Nanobody variants against a DUF982 domain-containing protein

The target is a DUF982 domain-containing protein from Phyllobacteriaceae.

Target sequence: MDRLQFFSPVRVSLGSGHPVQEIDSVAEATVFLRNWPVGRRGPVYLCAVNCCAAAMNGQMSAEEVRKSFSSFARITGLLRDRAQSPISRDAYGGALPNRPASESQ

Starting nanobody sequence: QVQLVESGGGLVQAGGSLRLSCAASGLTSDFVIIAWFRRAPGKEREFVAAILLGDDVTYYADSVKGRFTISRDHAKNTVSLQMNSLRPEDTAVYYCAAVVLSDNTDGDLEEDYQYWGQGTRVTVSA

Predicted structure:
């Protein structure tokens, strides 16, 4: 049994060049949050951790956790919508249009 | 380039309401968070509320949930903080701040916010 599955995954990436991860459950969100750097644990992080704990105690639904984890992923810049990446970042290793002229030798 | 200008601060009686506005210019990305922080006398600055400009998703500190509403006025390119049921403990200088999200920035961390307004003072009298 894996209960506490999300109705749809939260898609996250740690940055350019990192694969997109799909977080499908409260258990997976908990593991992700446990590995999050200690110095980056702000108020939205703490809310997400508390929501995961509440769901594991039967006090909150998996979908409430999904919303809280999505908010954490969004505010920290991890959220990756299936449809797009920010154009201003080099998410796939290509040069961006209009890079400042710092550029080539 | 990016500028944030707060307005709407003032003196109000406990139980009253006040609306703060943050006029934002120079922001061209949907991957921006605008947040309100406040600093009460003798205390450290603390998070109040945030809005993600791309889809208007909002987040609130527990101390203001149900009383404050953050919203965006697309026509005026402003972010507002509607503050209802004000208490003396809400007395603070309120700052609007913004962060452009990237691999190197984190909107859950006050120190990563790149742009700050000058602050607007809110005083709630008993």
């Amino acid at each position: 049994m894996d209960r506490l599955q999300f109705f749809s995954p939260v898609r996250v990436s740690l940055g350019s060049g990192h694969p997109v991860q799909e977080i499908d459950s409260v258990a997976e969100a908990t593991v992700f949050l446990r590995n999050w750097p200690v110095g980056r644990r702000g108020p939205v992080y703490l809310c997400a951790v508390n929501c995961c704990a509440a769901a594991m105690n039967g006090q909150m639904s998996a979908e409430e956790v999904r919303k809280s984890f999505s908010s954490f992923a969004r505010i920290t810049g991890l959220l990756r919508d299936r449809a797009q990446s920010p154009i201003s970042r080099d998410a796939y290793g290509g040069a961006l249009p209009n890079r400042p002229a710092s550029e080539s030798q | 380039q990016v500028q944030l200008v707060e307005s709407g601060g003032g003196l109000v009686q406990a139980g009253g309401s006040l609306r703060l506005s943050c006029a934002a210019s120079g922001l061209t990305s949907d991957f921006v968070i605008i947040a309100w922080f406040r600093r009460a006398p003798g205390k450290e600055r603390e998070f109040v509320a945030a809005i993600l400009l791309g889809d208007d998703v909002t987040y609130y500190a527990d101390s203001v949930k149900g009383r404050f509403t953050i919203s965006r006025d697309h026509a005026k390119n402003t972010v507002s903080l509607q503050m209802n049921s004000l208490r003396p403990e809400d007395t603070a200088v309120y700052y609007c701040a913004a962060v452009v999200l990237s691999d190197n920035t984190d909107g859950d961390l006050e120190e990563d916010y790149q742009y700050w307004g000058q602050g607007t003072r809110v005083t709630v009298s008993a």

All structures and effects on binding described here come from computed models of the complex, not from measurements.

Step 1. D106L/D108L replaces two aspartates in the binder's CDR3. D106 forms a salt bridge with target R40 and rests on T76, while D108 hydrogen-bonds to the target backbone at G42, V44 and Y45. Predicted binding is far weaker, so the start remains the working design. No reliable pose emerges, plausibly because leucine side chains can supply neither the charge nor the hydrogen bonds.

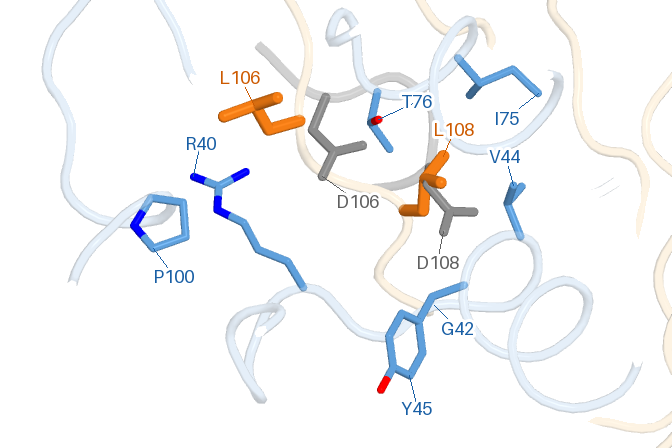
D106L/D108L near target R40, G42, V44, Y45 and T76, with old side chains gray, new ones orange and target residues blue. Throughout, dashed lines are the polar contacts of just the one model drawn; the discussion ignores those that don't recur across predictions.

Step 2. L52W/L109Q changes a CDR2 leucine lying against target R74 and a CDR3 leucine lying against target R40. The variant ranks far worse and cannot be placed with confidence. Tryptophan may crowd its site, or glutamine may cover the arginine's hydrocarbon stem less well.

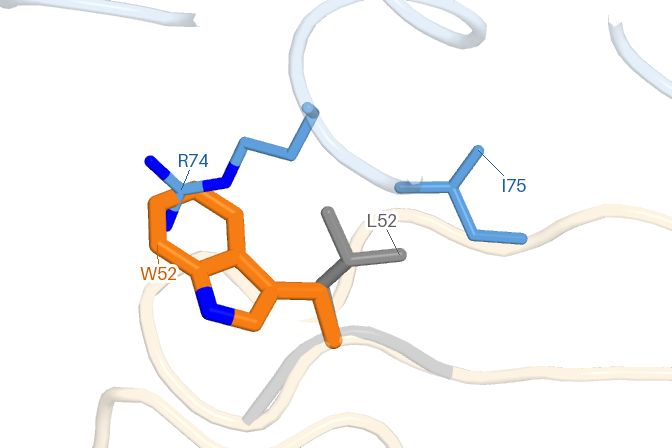
L52W beside target R74 and I75, overlaid on the earlier pose.

Step 3. In L101G/D106N, the old leucine grazes target R74, I75 and G77, and the old aspartate pairs with target R40. This comes out far behind in the prediction, with no dependable pose. Glycine may loosen CDR3 and asparagine removes a charge, but their effects cannot be separated.

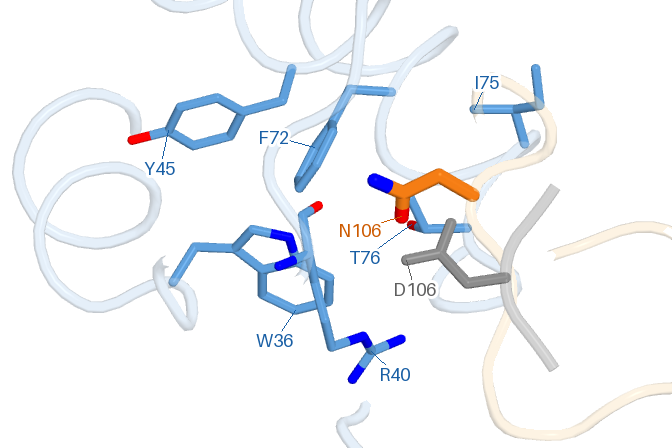
D106N near target R40, I75 and T76, overlaid on the earlier pose.

Step 4. L52P/D106S replaces the leucine on target R74 and the aspartate that meets target R40 and T76. The pair is predicted to strengthen binding greatly and becomes the working design. In a shifted pose, P52 only brushes target I75, and S106 lightly meets target R40, I75 and T76. The salt bridge from position 106 is evidently dispensable. These faint contacts do not explain the gain, though smaller residues may let the loops seat better.

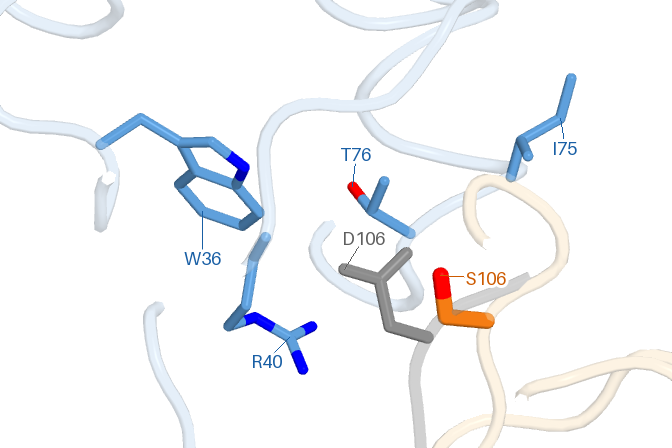
D106S with target W36, R40, I75 and T76.

Step 5. Y59I/D108F alters the backbone-binding aspartate and a CDR2 tyrosine that lies against target V44, C47 and I75 and hydrogen-bonds to S71. Predicted binding is much weaker than for the working design, and the pose is uncertain. A likely cause is that phenylalanine cannot reproduce the aspartate's hydrogen bonds.

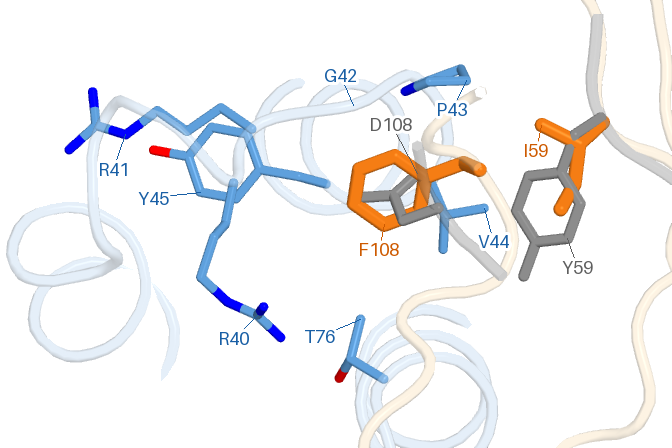
Y59I/D108F near target G42, P43, V44 and Y45, overlaid on the earlier pose.

Step 6. T105R/S106P changes CDR3 neighbours that both lightly touch target I75 and T76. It ranks far worse, leaving no trustworthy contacts to read. Proline may distort the loop just before binder G107 and D108, or the added positive charge may be unwelcome on this arginine-rich surface.

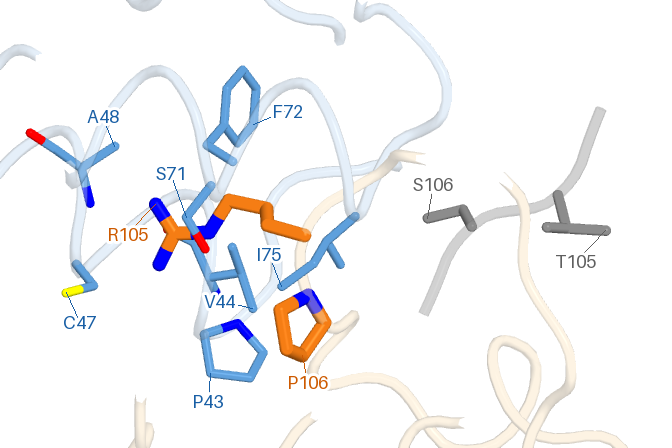
T105R/S106P with target V44, S71, F72 and I75, overlaid on the earlier pose.

Step 7. F31L/D108Y replaces a CDR1 phenylalanine that grazes target R74, along with the aspartate bonded to target G42, V44 and Y45. The combination is predicted to weaken binding sharply. No credible pose results, suggesting that tyrosine's hydroxyl on a bulky ring is no substitute for a compact carboxylate.

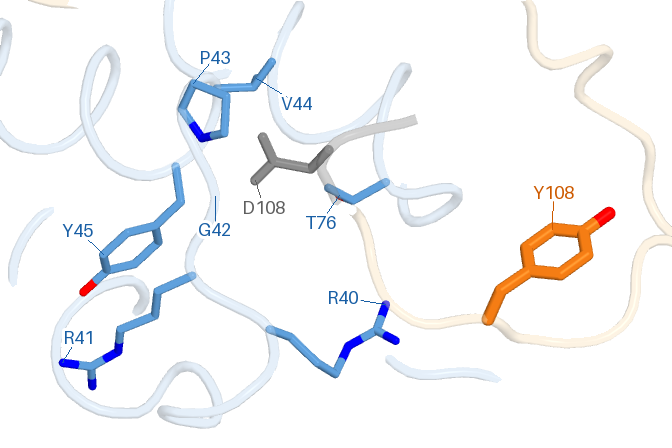
D108Y near target G42, V44 and Y45, overlaid on the earlier pose.

Step 8. F31I/I33Y acts on CDR1, where F31 skims target R74 and I33 sits against target I75. The variant comes out far behind in the prediction. I31 has no stable contact and Y33 still reaches I75, but the pose moves, and binder D108 loses its hydrogen bonds to target G42 and Y45. The larger residue at 33 may push CDR3 out of position.

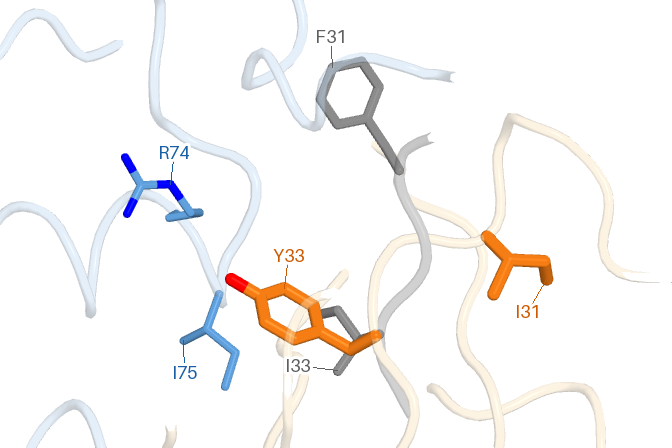
F31I/I33Y beside target R74 and I75, with the old binder overlaid on the new pose.

Step 9. D55E/D108S lengthens a CDR2 aspartate in slight contact with target R74 and shortens the residue that holds the target backbone. Predicted binding is far weaker, with no settled pose. Since serine is small and polar, bulk alone seems not to be the problem at 108, and the carboxylate itself probably matters.

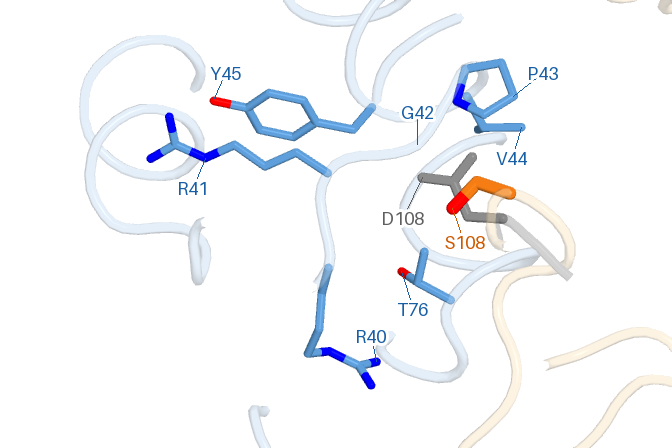
D108S near target G42, V44 and Y45, overlaid on the earlier pose.

Step 10. F31D/Y59P removes two aromatic rings, one grazing target R74 and the other contacting target V44, C47, S71 and I75. It ranks better and becomes the working design. D31 has no steady partner, while P59 keeps contact with target V44 and I75. As the pose shifts, binder A50 settles on target I75, binder L101 leaves it, and binder D55 meets target R74. The benefit may come from this reseating of CDR2.

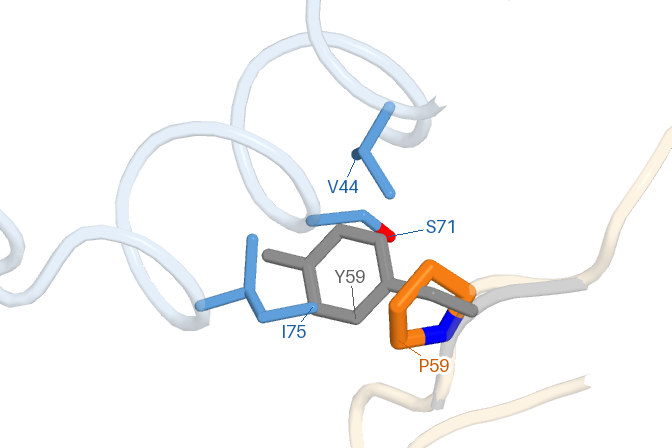
Y59P with target V44, S71 and I75, the old binder overlaid on the new pose.

Step 11. I33T/D112F changes the isoleucine on target I75 and a CDR3 aspartate at the edge of target R40. The pair is predicted to weaken binding greatly, and the binder's placement is unreliable. Threonine offers less nonpolar surface, and phenylalanine removes a negative charge near the arginine; either could be responsible.

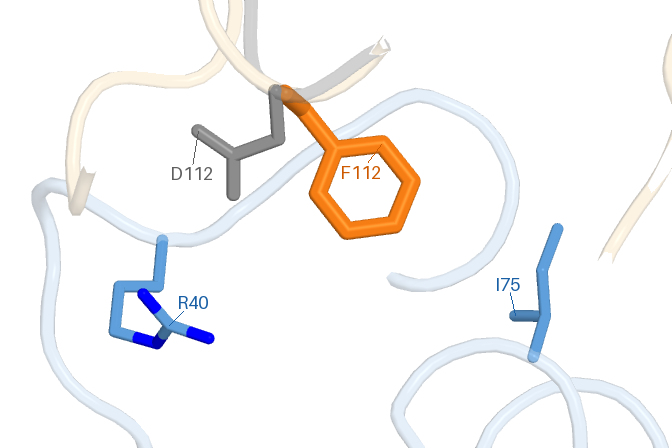
D112F with target R40 and I75, overlaid on the earlier pose.

Step 12. L109R/Y113N replaces the leucine against target R40 and a CDR3 tyrosine that just reaches target I75. It ranks far worse and yields no convincing pose. Repulsion between the new arginine and R40 is plausible, although losing the tyrosine may also unsettle the loop.

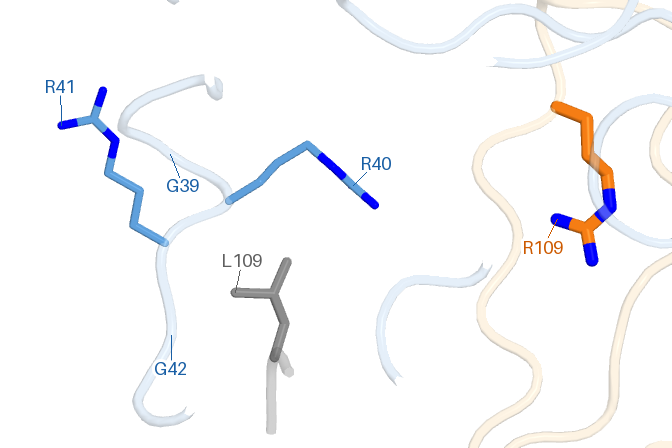
L109R near target G39, R40, R41 and G42, overlaid on the earlier pose.

Step 13. G54N/G107L gives side chains to two binder glycines. G54 in CDR2 has no lasting target contact, whereas G107 makes a backbone-to-backbone hydrogen bond with target I75. Predicted binding is much weaker and the pose is unresolved. Such a close backbone approach may depend on glycine's small size or conformational freedom.

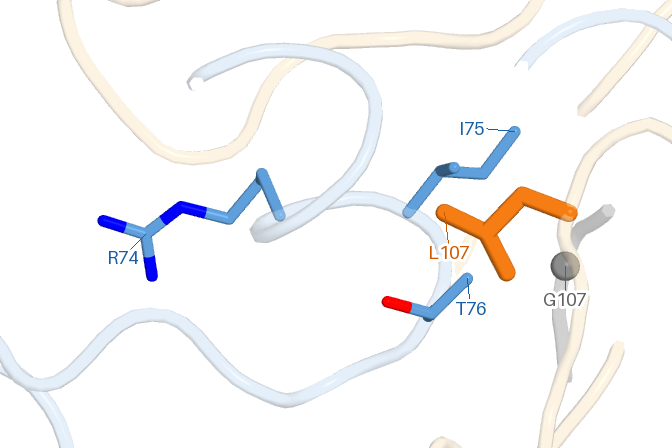
G107L beside target R74, I75 and T76, overlaid on the earlier pose.

Step 14. T105D/D108M replaces a threonine whose backbone now hydrogen-bonds to target R40, and the aspartate at target G42, V44 and Y45. The variant falls far behind in the prediction, without a reliable pose. Methionine is flexible but probably cannot engage the backbone amides as a carboxylate does.

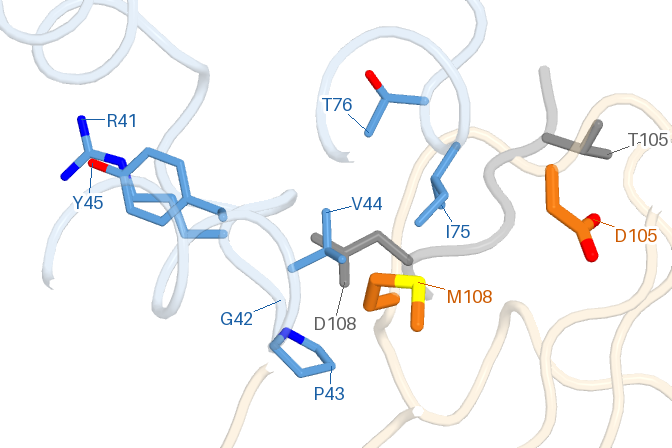
T105D/D108M with target G42, V44, Y45, I75 and T76.

Step 15. P59Y/D103G restores tyrosine where proline rests on target V44 and I75, and removes a CDR3 aspartate that grazes target R89. Predicted binding is weaker. Y59 lies against target V44 and S71, and G103 makes no steady contact. Binder F47 loses target V44 and binder A50 loses target I75, so tyrosine may hold its neighbours away from the surface.

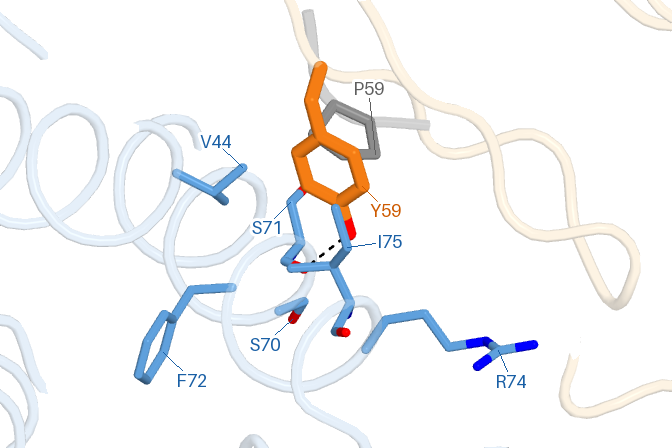
P59Y with target V44, S71, R74 and I75.

Step 16. A50V/P59W enlarges two CDR2 residues, the alanine on target I75 and the proline on target V44 and I75. This comes out ahead in the prediction and becomes the working design. V50 keeps I75, while W59 covers target P43 and V44. The shifted pose brings binder V57 onto target R74 and I75 and binder L101 onto target G77, though binder I33 and F47 give up packing on I75 and V44, respectively. Fuller coverage of this largely nonpolar patch may explain the gain.

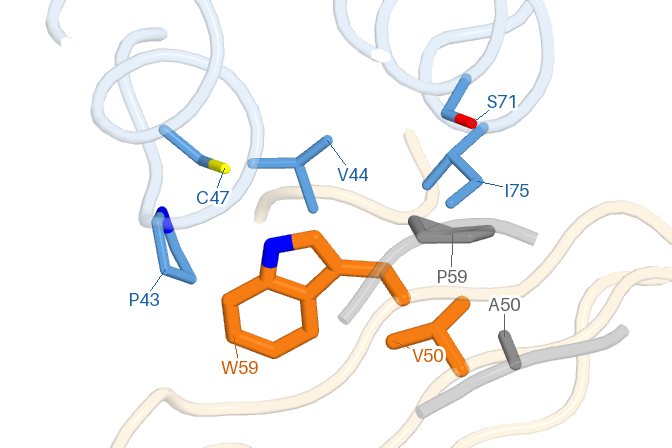
A50V/P59W with target P43, V44, C47, S71 and I75.

Step 17. P52L/W59Y returns two positions to their starting residues, replacing the proline on target R74 and the tryptophan on target P43 and V44. It ranks far worse. L52 touches target R74 and I75, and Y59 contacts target V44, C47 and I75 and hydrogen-bonds to S71. However, the pose shifts and binder V57 leaves target S71, R74 and I75, a loss that may outweigh even the new hydrogen bonds from binder T105 and S106.

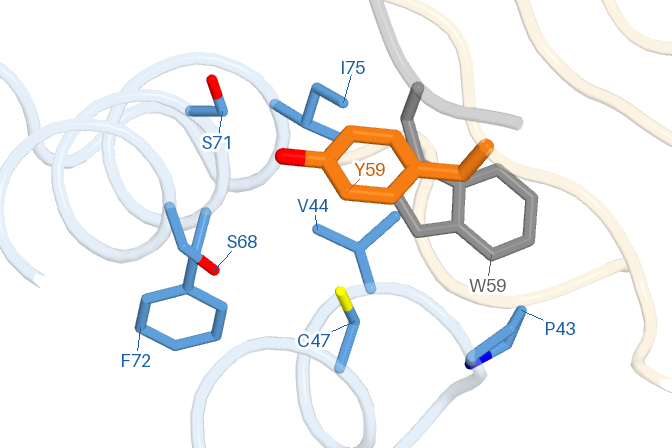
W59Y with target P43, V44, C47, S71 and I75.

Step 18. I33S/W59Y changes an isoleucine now only brushing target R74 and I75, plus the tryptophan over target P43 and V44. Predicted binding is far weaker. S33 has no stable partner, and Y59 lies on target V44, C47 and I75. In the altered pose, binder V57 again loses I75 and binder L101 leaves target G77. Tyrosine at 59 may favor a poorer seating, though it is never changed alone.

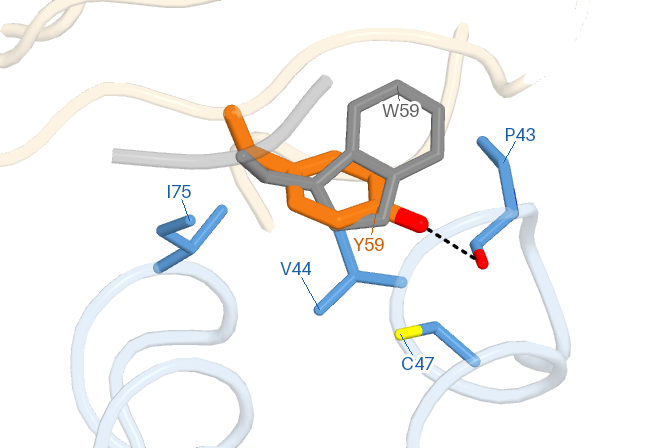
W59Y beside target P43, V44, C47 and I75.

Step 19. D103K/S106R puts positive charges in CDR3, where D103 has no steady target contact and S106 rests on target T76. The replacements are predicted to weaken binding greatly. K103 remains unengaged, while R106 presses against target R40. Repulsion between these arginines may drive the accompanying shift, in which binder V50 loses target I75 and binder P52 and V57 lose target R74.

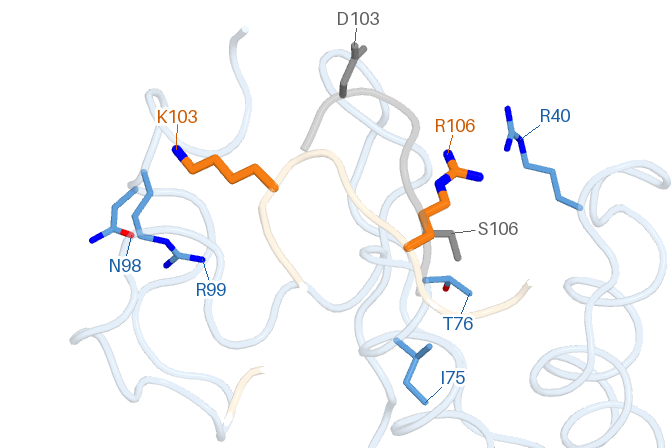
D103K/S106R with target R40, I75, T76, N98 and R99.

The best design in the series is that of step 16. It carries F31D/A50V/L52P/Y59W/D106S, ranks far better than the start and has a confidently predicted interface.

Final sequence: QVQLVESGGGLVQAGGSLRLSCAASGLTSDDVIIAWFRRAPGKEREFVAVIPLGDDVTWYADSVKGRFTISRDHAKNTVSLQMNSLRPEDTAVYYCAAVVLSDNTSGDLEEDYQYWGQGTRVTVSA

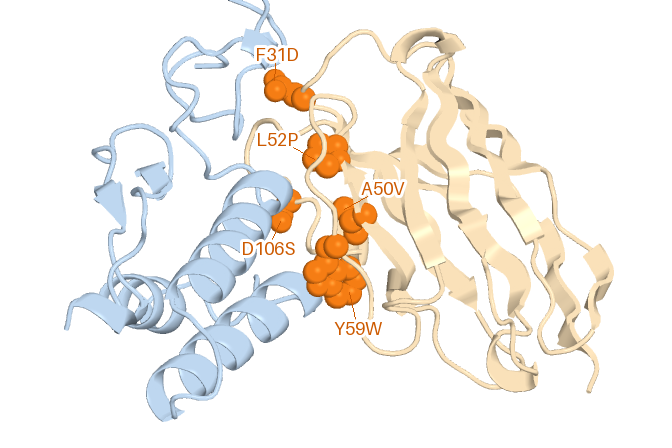
The final complex, with the target pale blue, the binder pale orange and side chains that differ from the start as orange spheres.

Against this target, the predictions most consistently favor aspartate at binder position 108, hydrogen-bonded to the backbone of target G42, V44 and Y45. A target helix begins there, and its exposed amides should suit a carboxylate. Nearby in CDR3, they favor a small serine at 106 against target T76, glycine at 107 bonded to the backbone of target I75, and leucines at 101 and 109 against target G77 and R40, respectively.

The favored packing is largely nonpolar. Binder W59 covers target P43 and V44, with framework F47 also on P43. Compact V50, P52 and V57 in the binder together fit the target helix at S71, R74 and I75. Binder D55 and D112 add salt bridges to target R74 and R40, respectively, and binder D31 touches target A95.

The predictions disfavor replacing binder D108 or G107, placing arginine at 106 or 109 near target R40, and returning to tyrosine at 59. Variants with a larger residue at 52 or a replacement for I33 also rank worse. Every step changes two residues, so these preferences are inferences, best supported where they recur, as at binder positions 108 and 59.